A surface that mixes nonpolar patches with charged side chains poses a double problem: a binder must cover the former without burying the latter unpaired. Here the surface belonged to the protein component of ribonuclease P from Neisseria, and the binder was a nanobody. All structures and outcomes below were computed, and none was measured.

Target sequence: MQVLQSDINPYGHARLGLVVGKKAAKRANERNYMKRVIREWFRCHKNELPPRDFVVRVKQRFDRSSFTEARRELAQLMLSQKS

Starting nanobody: EVQLQASGGGLVQAGGSLRLSCAASGRTSRIATMAWFRQAPGKEREFVTAILWKFGPTSYTDSVKGRFTISRDNAKNTVYLEMNSLKPEDTAVYYCATSGELIDLDDGPLSSYAYWGQGTQVTVSS

The two are predicted to dock like this:
Amino acid sequence: MQVLQSDINPYGHARLGLVVGKKAAKRANERNYMKRVIREWFRCHKNELPPRDFVVRVKQRFDRSSFTEARRELAQLMLSQKS
Amino acid sequence: EVQLQASGGGLVQAGGSLRLSCAASGRTSRIATMAWFRQAPGKEREFVTAILWKFGPTSYTDSVKGRFTISRDNAKNTVYLEMNSLKPEDTAVYYCATSGELIDLDDGPLSSYAYWGQGTQVTVSS
């Protein structure tokens, strides 16, 4: 996964954008699964995030078998640097 | 509020190219997403492409992938649609639209876009 961040936004809280294209998974249900995993992580950790806009780009498909690894990577990318 | 002006349409033969422009004015500092839609006669308006304005990531509908390129000029508050290898089925009125929200680029519905341009006609002859 790749995470892009804005500067501090004017909204006072973290916002999430998703880029989950057919390069990552051709089937819509596979893309929707990955979006749901990322959105749920964001909902649970929103209060730990600075008031920036975050864009999560999925480059490679993950599924139920790689769920734990995907969430670990997401946490590392989202929480690792705040400046 | 934001005003959008689309331009650059015209008549072109199949296999040809056109470049569309969409200039934004007004309260442009809050623009998060810019998109192109199109509407062929007798059909519903459909998604063509979008860009996350300040970030750069783009998305394209399958039928234009590899042929169309969206780009931006943030200094001019303008997005471009470079259309190559045009086909008769690309004939439509092309609309630009904008949102202040970060939206999913894959399937952004029409209702996600708050401001719309007038549209510019693209006609591709066989």

Residues are numbered sequentially along each chain, not by an antibody scheme. Substitutions were always in the binder, and each design was built on and compared with the best so far, called the reference.

## Design 1: Phe55Leu

Phe55, in the binder's CDR2 loop, lay against target Leu4, Gln5, Ser6, Asp53 and Val55. With leucine in its place, the predicted hold on the target was weaker. No reliable binding pose emerged, perhaps because leucine cannot cover as broad a patch as a flat ring.

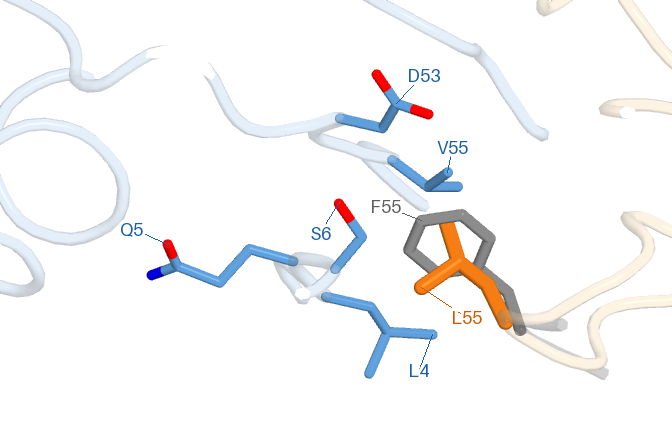
Phe55Leu near target Leu4, Gln5, Ser6, Asp53 and Val55, with the old side chain gray, the new one orange and target residues blue. In every panel, a dashed line is a polar contact in that particular model; the description keeps to bonds found in a majority of the models.

## Design 2: Asp104Met

Asp104, in CDR3, formed salt bridges with the target's helical residues Lys35 and Arg39. Its replacement by methionine was classed as reducing predicted affinity. The binder's placement became uncertain, plausibly because a neutral side chain left those positive charges without their partner.

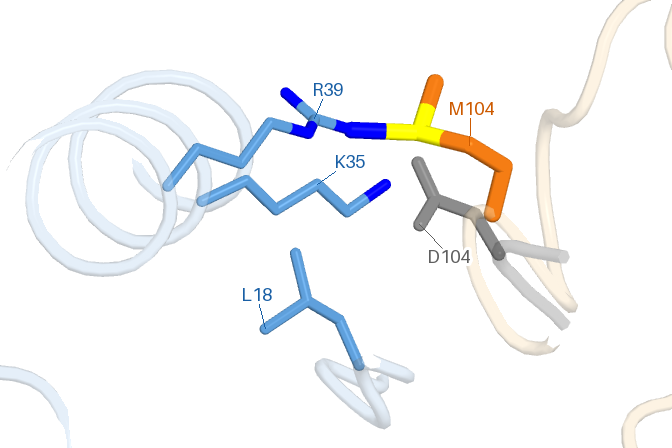
Asp104Met with target Leu18, Lys35 and Arg39.

## Design 3: Leu102Gln

Leu102, in CDR3, rested on a target strand at Arg15, Leu16 and Gly17, and also met Asp53. Glutamine here meant likely worse binding. No dependable pose was found; a polar amide was probably costly to bury where leucine had fitted.

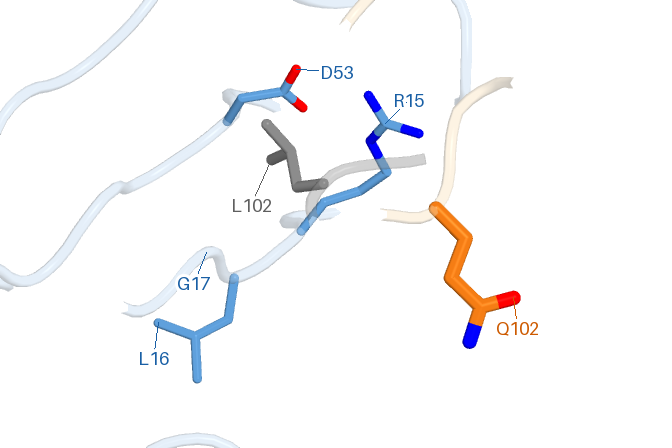
Leu102Gln, laid onto the earlier design's pose, with target Arg15, Leu16, Gly17 and Asp53.

## Design 4: Phe55Leu, Gly100Ser, Glu101Ser, Asp107Ala

Phe55Leu returned with three CDR3 substitutions. Gly100 had made a backbone hydrogen bond to target Arg15, while Glu101 and Asp107 only grazed target Arg15 and Lys35, respectively. Against the reference, predicted binding was worse, and the pose was unresolved. Phe55Leu had been harmful alone, so the other substitutions could not be judged.

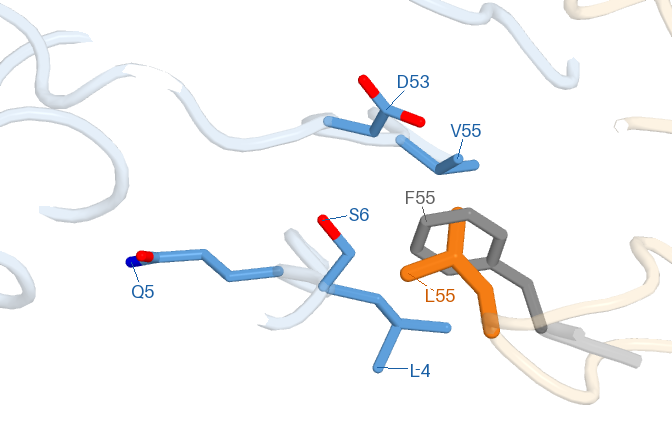
Phe55Leu in design 4, with target Leu4, Gln5, Ser6, Asp53 and Val55.

## Design 5: Phe55Ile, Pro57Ala, Leu102Asn, Asp104Gly

This design altered the contacts of Phe55, Leu102 and Asp104 together, along with CDR2 Pro57, which touched target Leu4. The modelled hold weakened, and no trustworthy pose remained. Losing both packing and charge pairing could explain this, but no single substitution could be blamed.

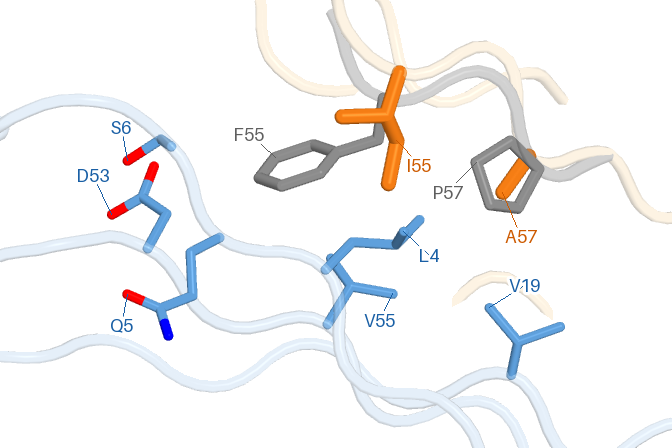
Phe55Ile and Pro57Ala, laid onto the earlier design's pose, with target Leu4, Gln5, Ser6, Val19, Asp53 and Val55.

## Design 6: Leu52Pro

Leu52, in CDR2, contacted target Val55. The proline variant was classed as lowering predicted affinity and had no well-defined pose. Proline has less reach and lacks a backbone NH, so it may have both removed the contact and distorted the loop.

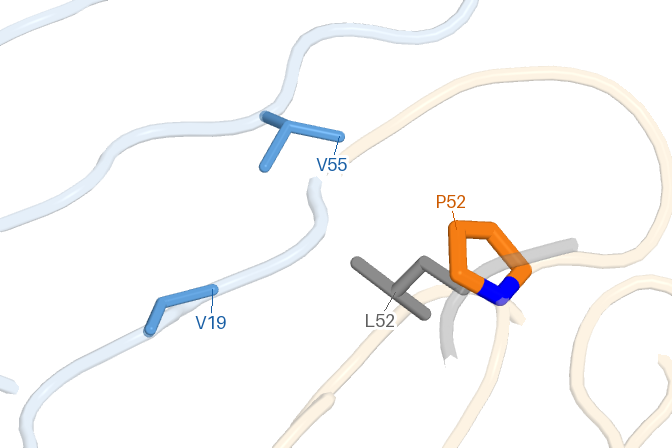
Leu52Pro with target Val19 and Val55.

## Design 7: Leu52Phe

The same leucine, with its contact to target Val55, became phenylalanine. Better binding was predicted, and this design became the reference. The ring kept the Val55 contact and reached target Gly17, Leu18 and Val19, apparently filling space that leucine had left open. Binder Ile103 and Leu105 also gained backbone-to-backbone hydrogen bonds with target Leu18, suggesting that CDR3 had settled along the strand.

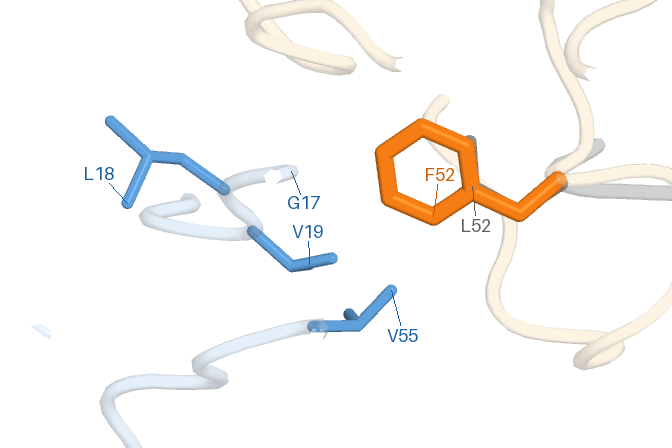
Leu52Phe with target Gly17, Leu18, Val19 and Val55.

## Design 8: Gly100Asn

Gly100, whose backbone bonded to target Arg15, became asparagine. Compared with the reference, its computed binding was better, and the substitution was kept. The same hydrogen bond persisted, so contacts did not explain the gain. Replacing a flexible glycine may have steadied CDR3.

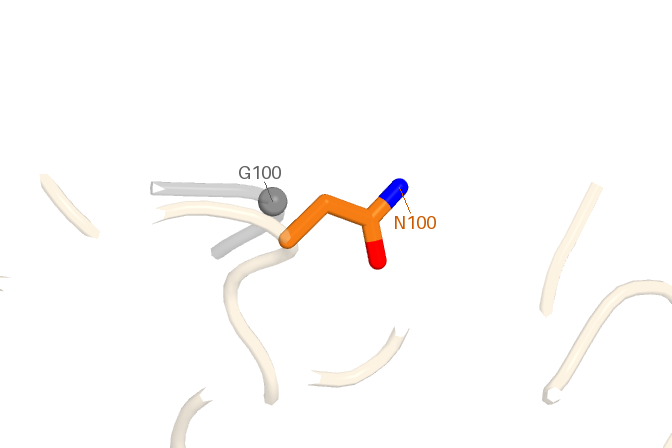
Gly100Asn, with no target residue close enough to be drawn.

## Design 9: Glu101Asp

By now Glu101 formed a salt bridge with target Arg15, and aspartate shortened it by one carbon. The predicted hold was essentially unchanged, so the reference stood. The salt bridge survived, suggesting that either acid could reach, although binder Asp106 lost a hydrogen bond to the backbone of target Gly21.

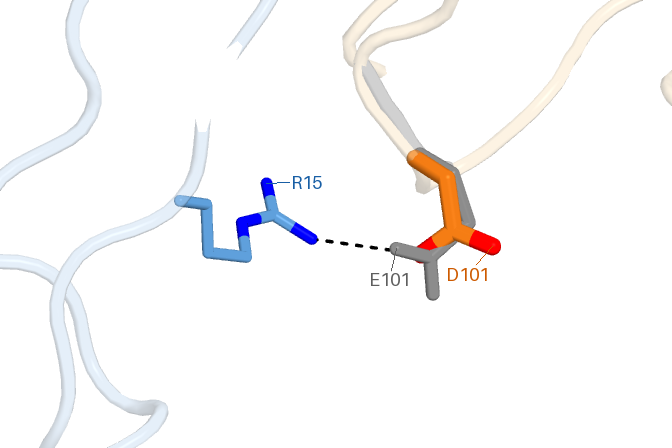
Glu101Asp with target Arg15.

## Design 10: Ala32Gln

Ala32, in CDR1, made only glancing contact with target Arg15. Glutamine there caused a large fall in predicted affinity. It merely brushed target Arg15 and Asp53, which hardly explained such a loss. The longer side chain may have crowded the neighboring binder loops.

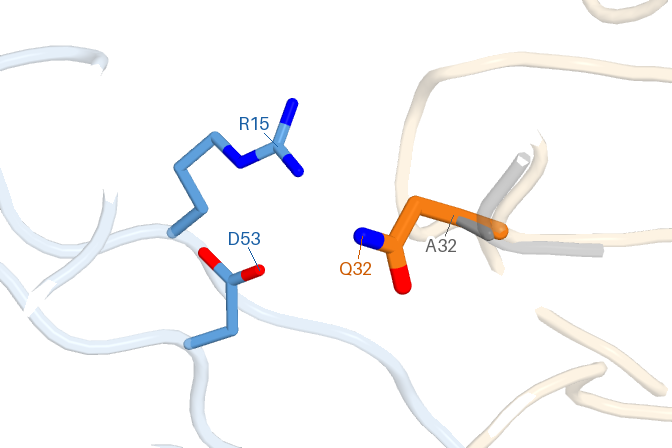
Ala32Gln with target Arg15 and Asp53.

## Design 11: Ala114Ser

Ala114, in CDR3, had no persistent contact with the target. Serine meant likely no change in binding and was not adopted. It too stayed clear of the target, presumably leaving its hydroxyl nothing to contribute.

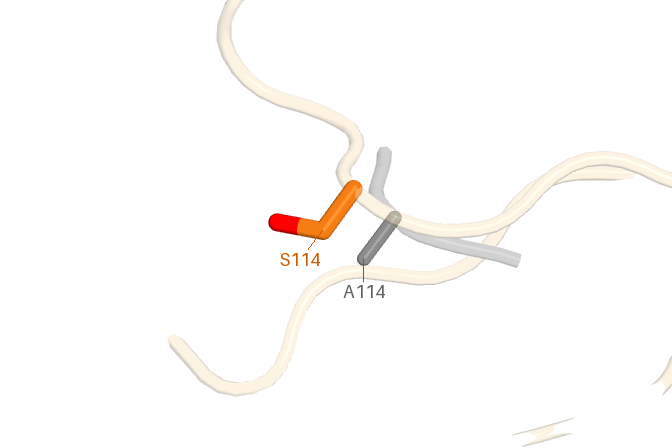
Ala114Ser, with no target residue close enough to be drawn.

## Design 12: Pro57Leu, Glu101Asp, Pro109Arg, Ala114Ser

Pro57 touched target Leu4 and Glu101 paired with target Arg15, whereas CDR3 Pro109 and Ala114 made no lasting target contact. The combination surpassed the reference in predicted binding, and all four substitutions were carried forward.

Leu57 still met Leu4, Asp101 kept the salt bridge, and Arg109 and Ser114 remained off the target. Binder Phe52 lost its contact with target Leu18, and binder Asp106 its bond to target Gly21, so the contacts offered no clear explanation. Glu101Asp and Ala114Ser had each been neutral, which hinted at the proline replacements, but neither of those was tested alone.

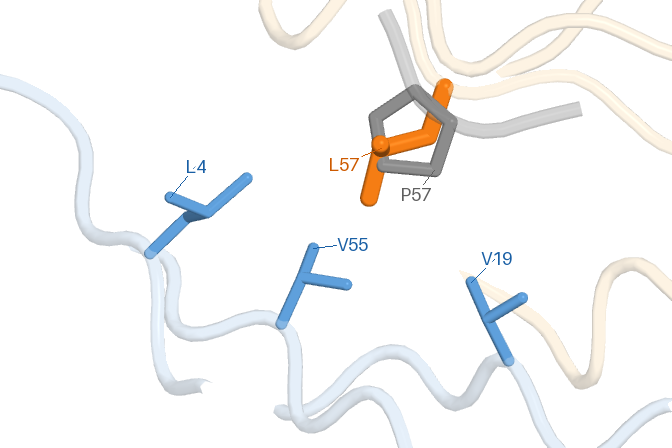
Pro57Leu with target Leu4, Val19 and Val55.

## Design 13: Asp101Phe

Asp101, paired with target Arg15, was exchanged for phenylalanine. The modelled hold stayed about the same, and aspartate was retained. The ring only skimmed Arg15, so the lost salt bridge had apparently contributed little, as is common for ion pairs exposed to water.

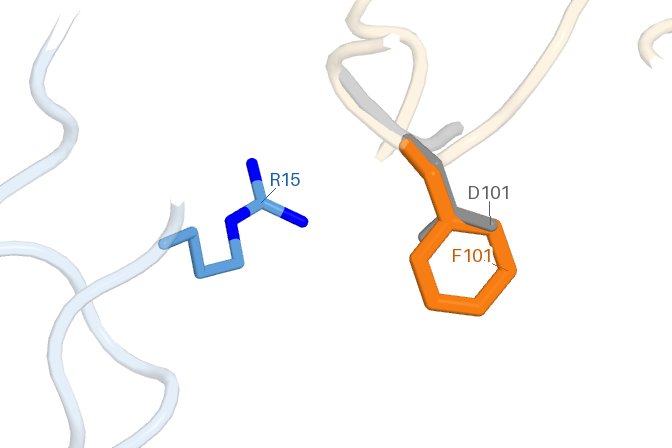
Asp101Phe with target Arg15.

## Design 14: Ser99Thr

Ser99, at the start of CDR3, had no regular target contact. Threonine was classed as enhancing predicted affinity and entered the reference. It made no steady contact either, so any benefit was probably indirect, perhaps through its branched side chain bracing the loop.

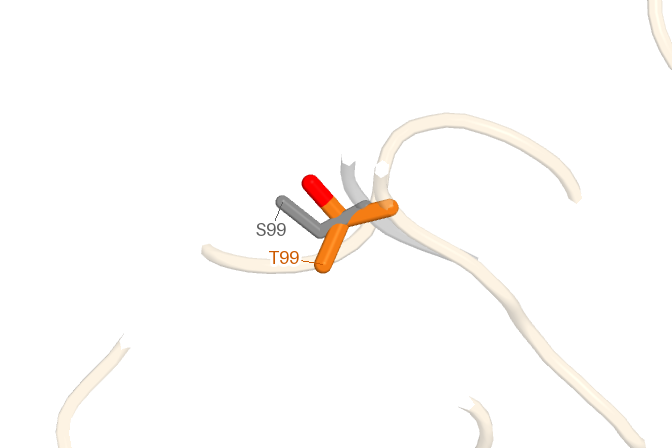
Ser99Thr, with no target residue close enough to be drawn.

## Design 15: Leu110Glu

Leu110, in CDR3, also lacked a stable target contact. With glutamate, little change in binding was expected, and the reference remained. The new acid found no lasting partner, suggesting that negative charge offers little unless placed beside a basic target residue.

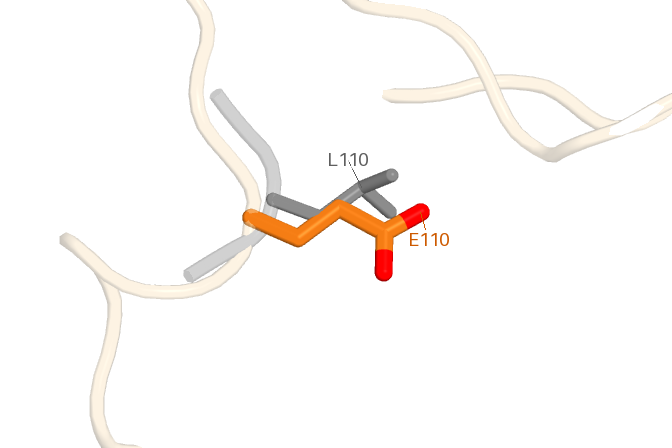
Leu110Glu, with no target residue close enough to be drawn.

## Design 16: Phe55Tyr

Tyrosine added a hydroxyl to the ring that covered target Leu4, Gln5, Ser6, Asp53 and Val55. Predicted binding was worse than that of the reference, so phenylalanine stayed. Tyr55 hydrogen-bonded to the backbones of Ser6 and Asp53 but retained packing only with Leu4 and Val55. The new bonds apparently did not repay the lost packing and the cost of stripping water from the hydroxyl.

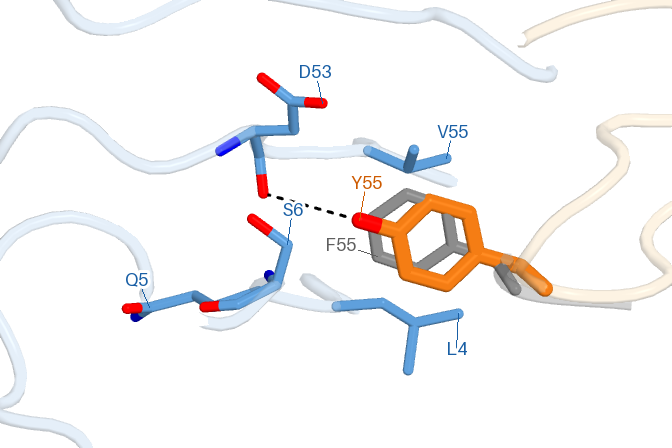
Phe55Tyr with target Leu4, Gln5, Ser6, Asp53 and Val55.

## What the target asks of a binder

Design 14 was the best overall, with a confidently modelled interface and far better predicted binding than the starting nanobody. It carried Leu52Phe, Pro57Leu, Ser99Thr, Gly100Asn, Glu101Asp, Pro109Arg and Ala114Ser.

Final nanobody: EVQLQASGGGLVQAGGSLRLSCAASGRTSRIATMAWFRQAPGKEREFVTAIFWKFGLTSYTDSVKGRFTISRDNAKNTVYLEMNSLKPEDTAVYYCATTNDLIDLDDGRLSSYSYWGQGTQVTVSS

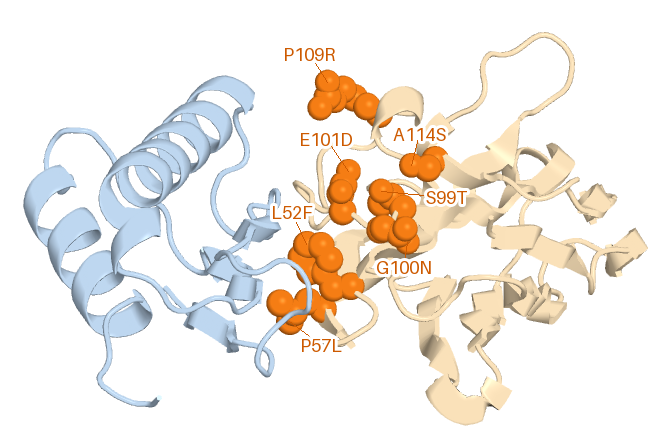
The final complex, with the target pale blue, the binder pale orange and side chains that differ from the start as orange spheres.

The predictions favored nonpolar coverage of the target's strands. Binder Phe52 lay over target Gly17, Val19 and Val55, and binder Phe55 over the patch around Leu4 and Val55. Binder Leu102 rested against target Arg15, Leu16 and Asp53, while Leu57, never tested alone, met Leu4 and Val19.

They also favored an acid at binder position 104, facing target Lys35 and Arg39, and a CDR3 backbone bonded to target Leu18 through Ile103 and Leu105. Thr99 and Asn100 seemed to help indirectly. Binder Arg30 on target Pro10 and Tyr11, binder Asp62 paired with target Lys22, and binder Asp106 on target Val20 completed the interface but were never varied.

Binder positions 101, 110 and 114 tolerated the changes tried. The predictions argued against proline at 52, leucine or tyrosine at 55, a polar amide at 102, loss of the charge at 104 and, most strongly, glutamine in place of the small Ala32.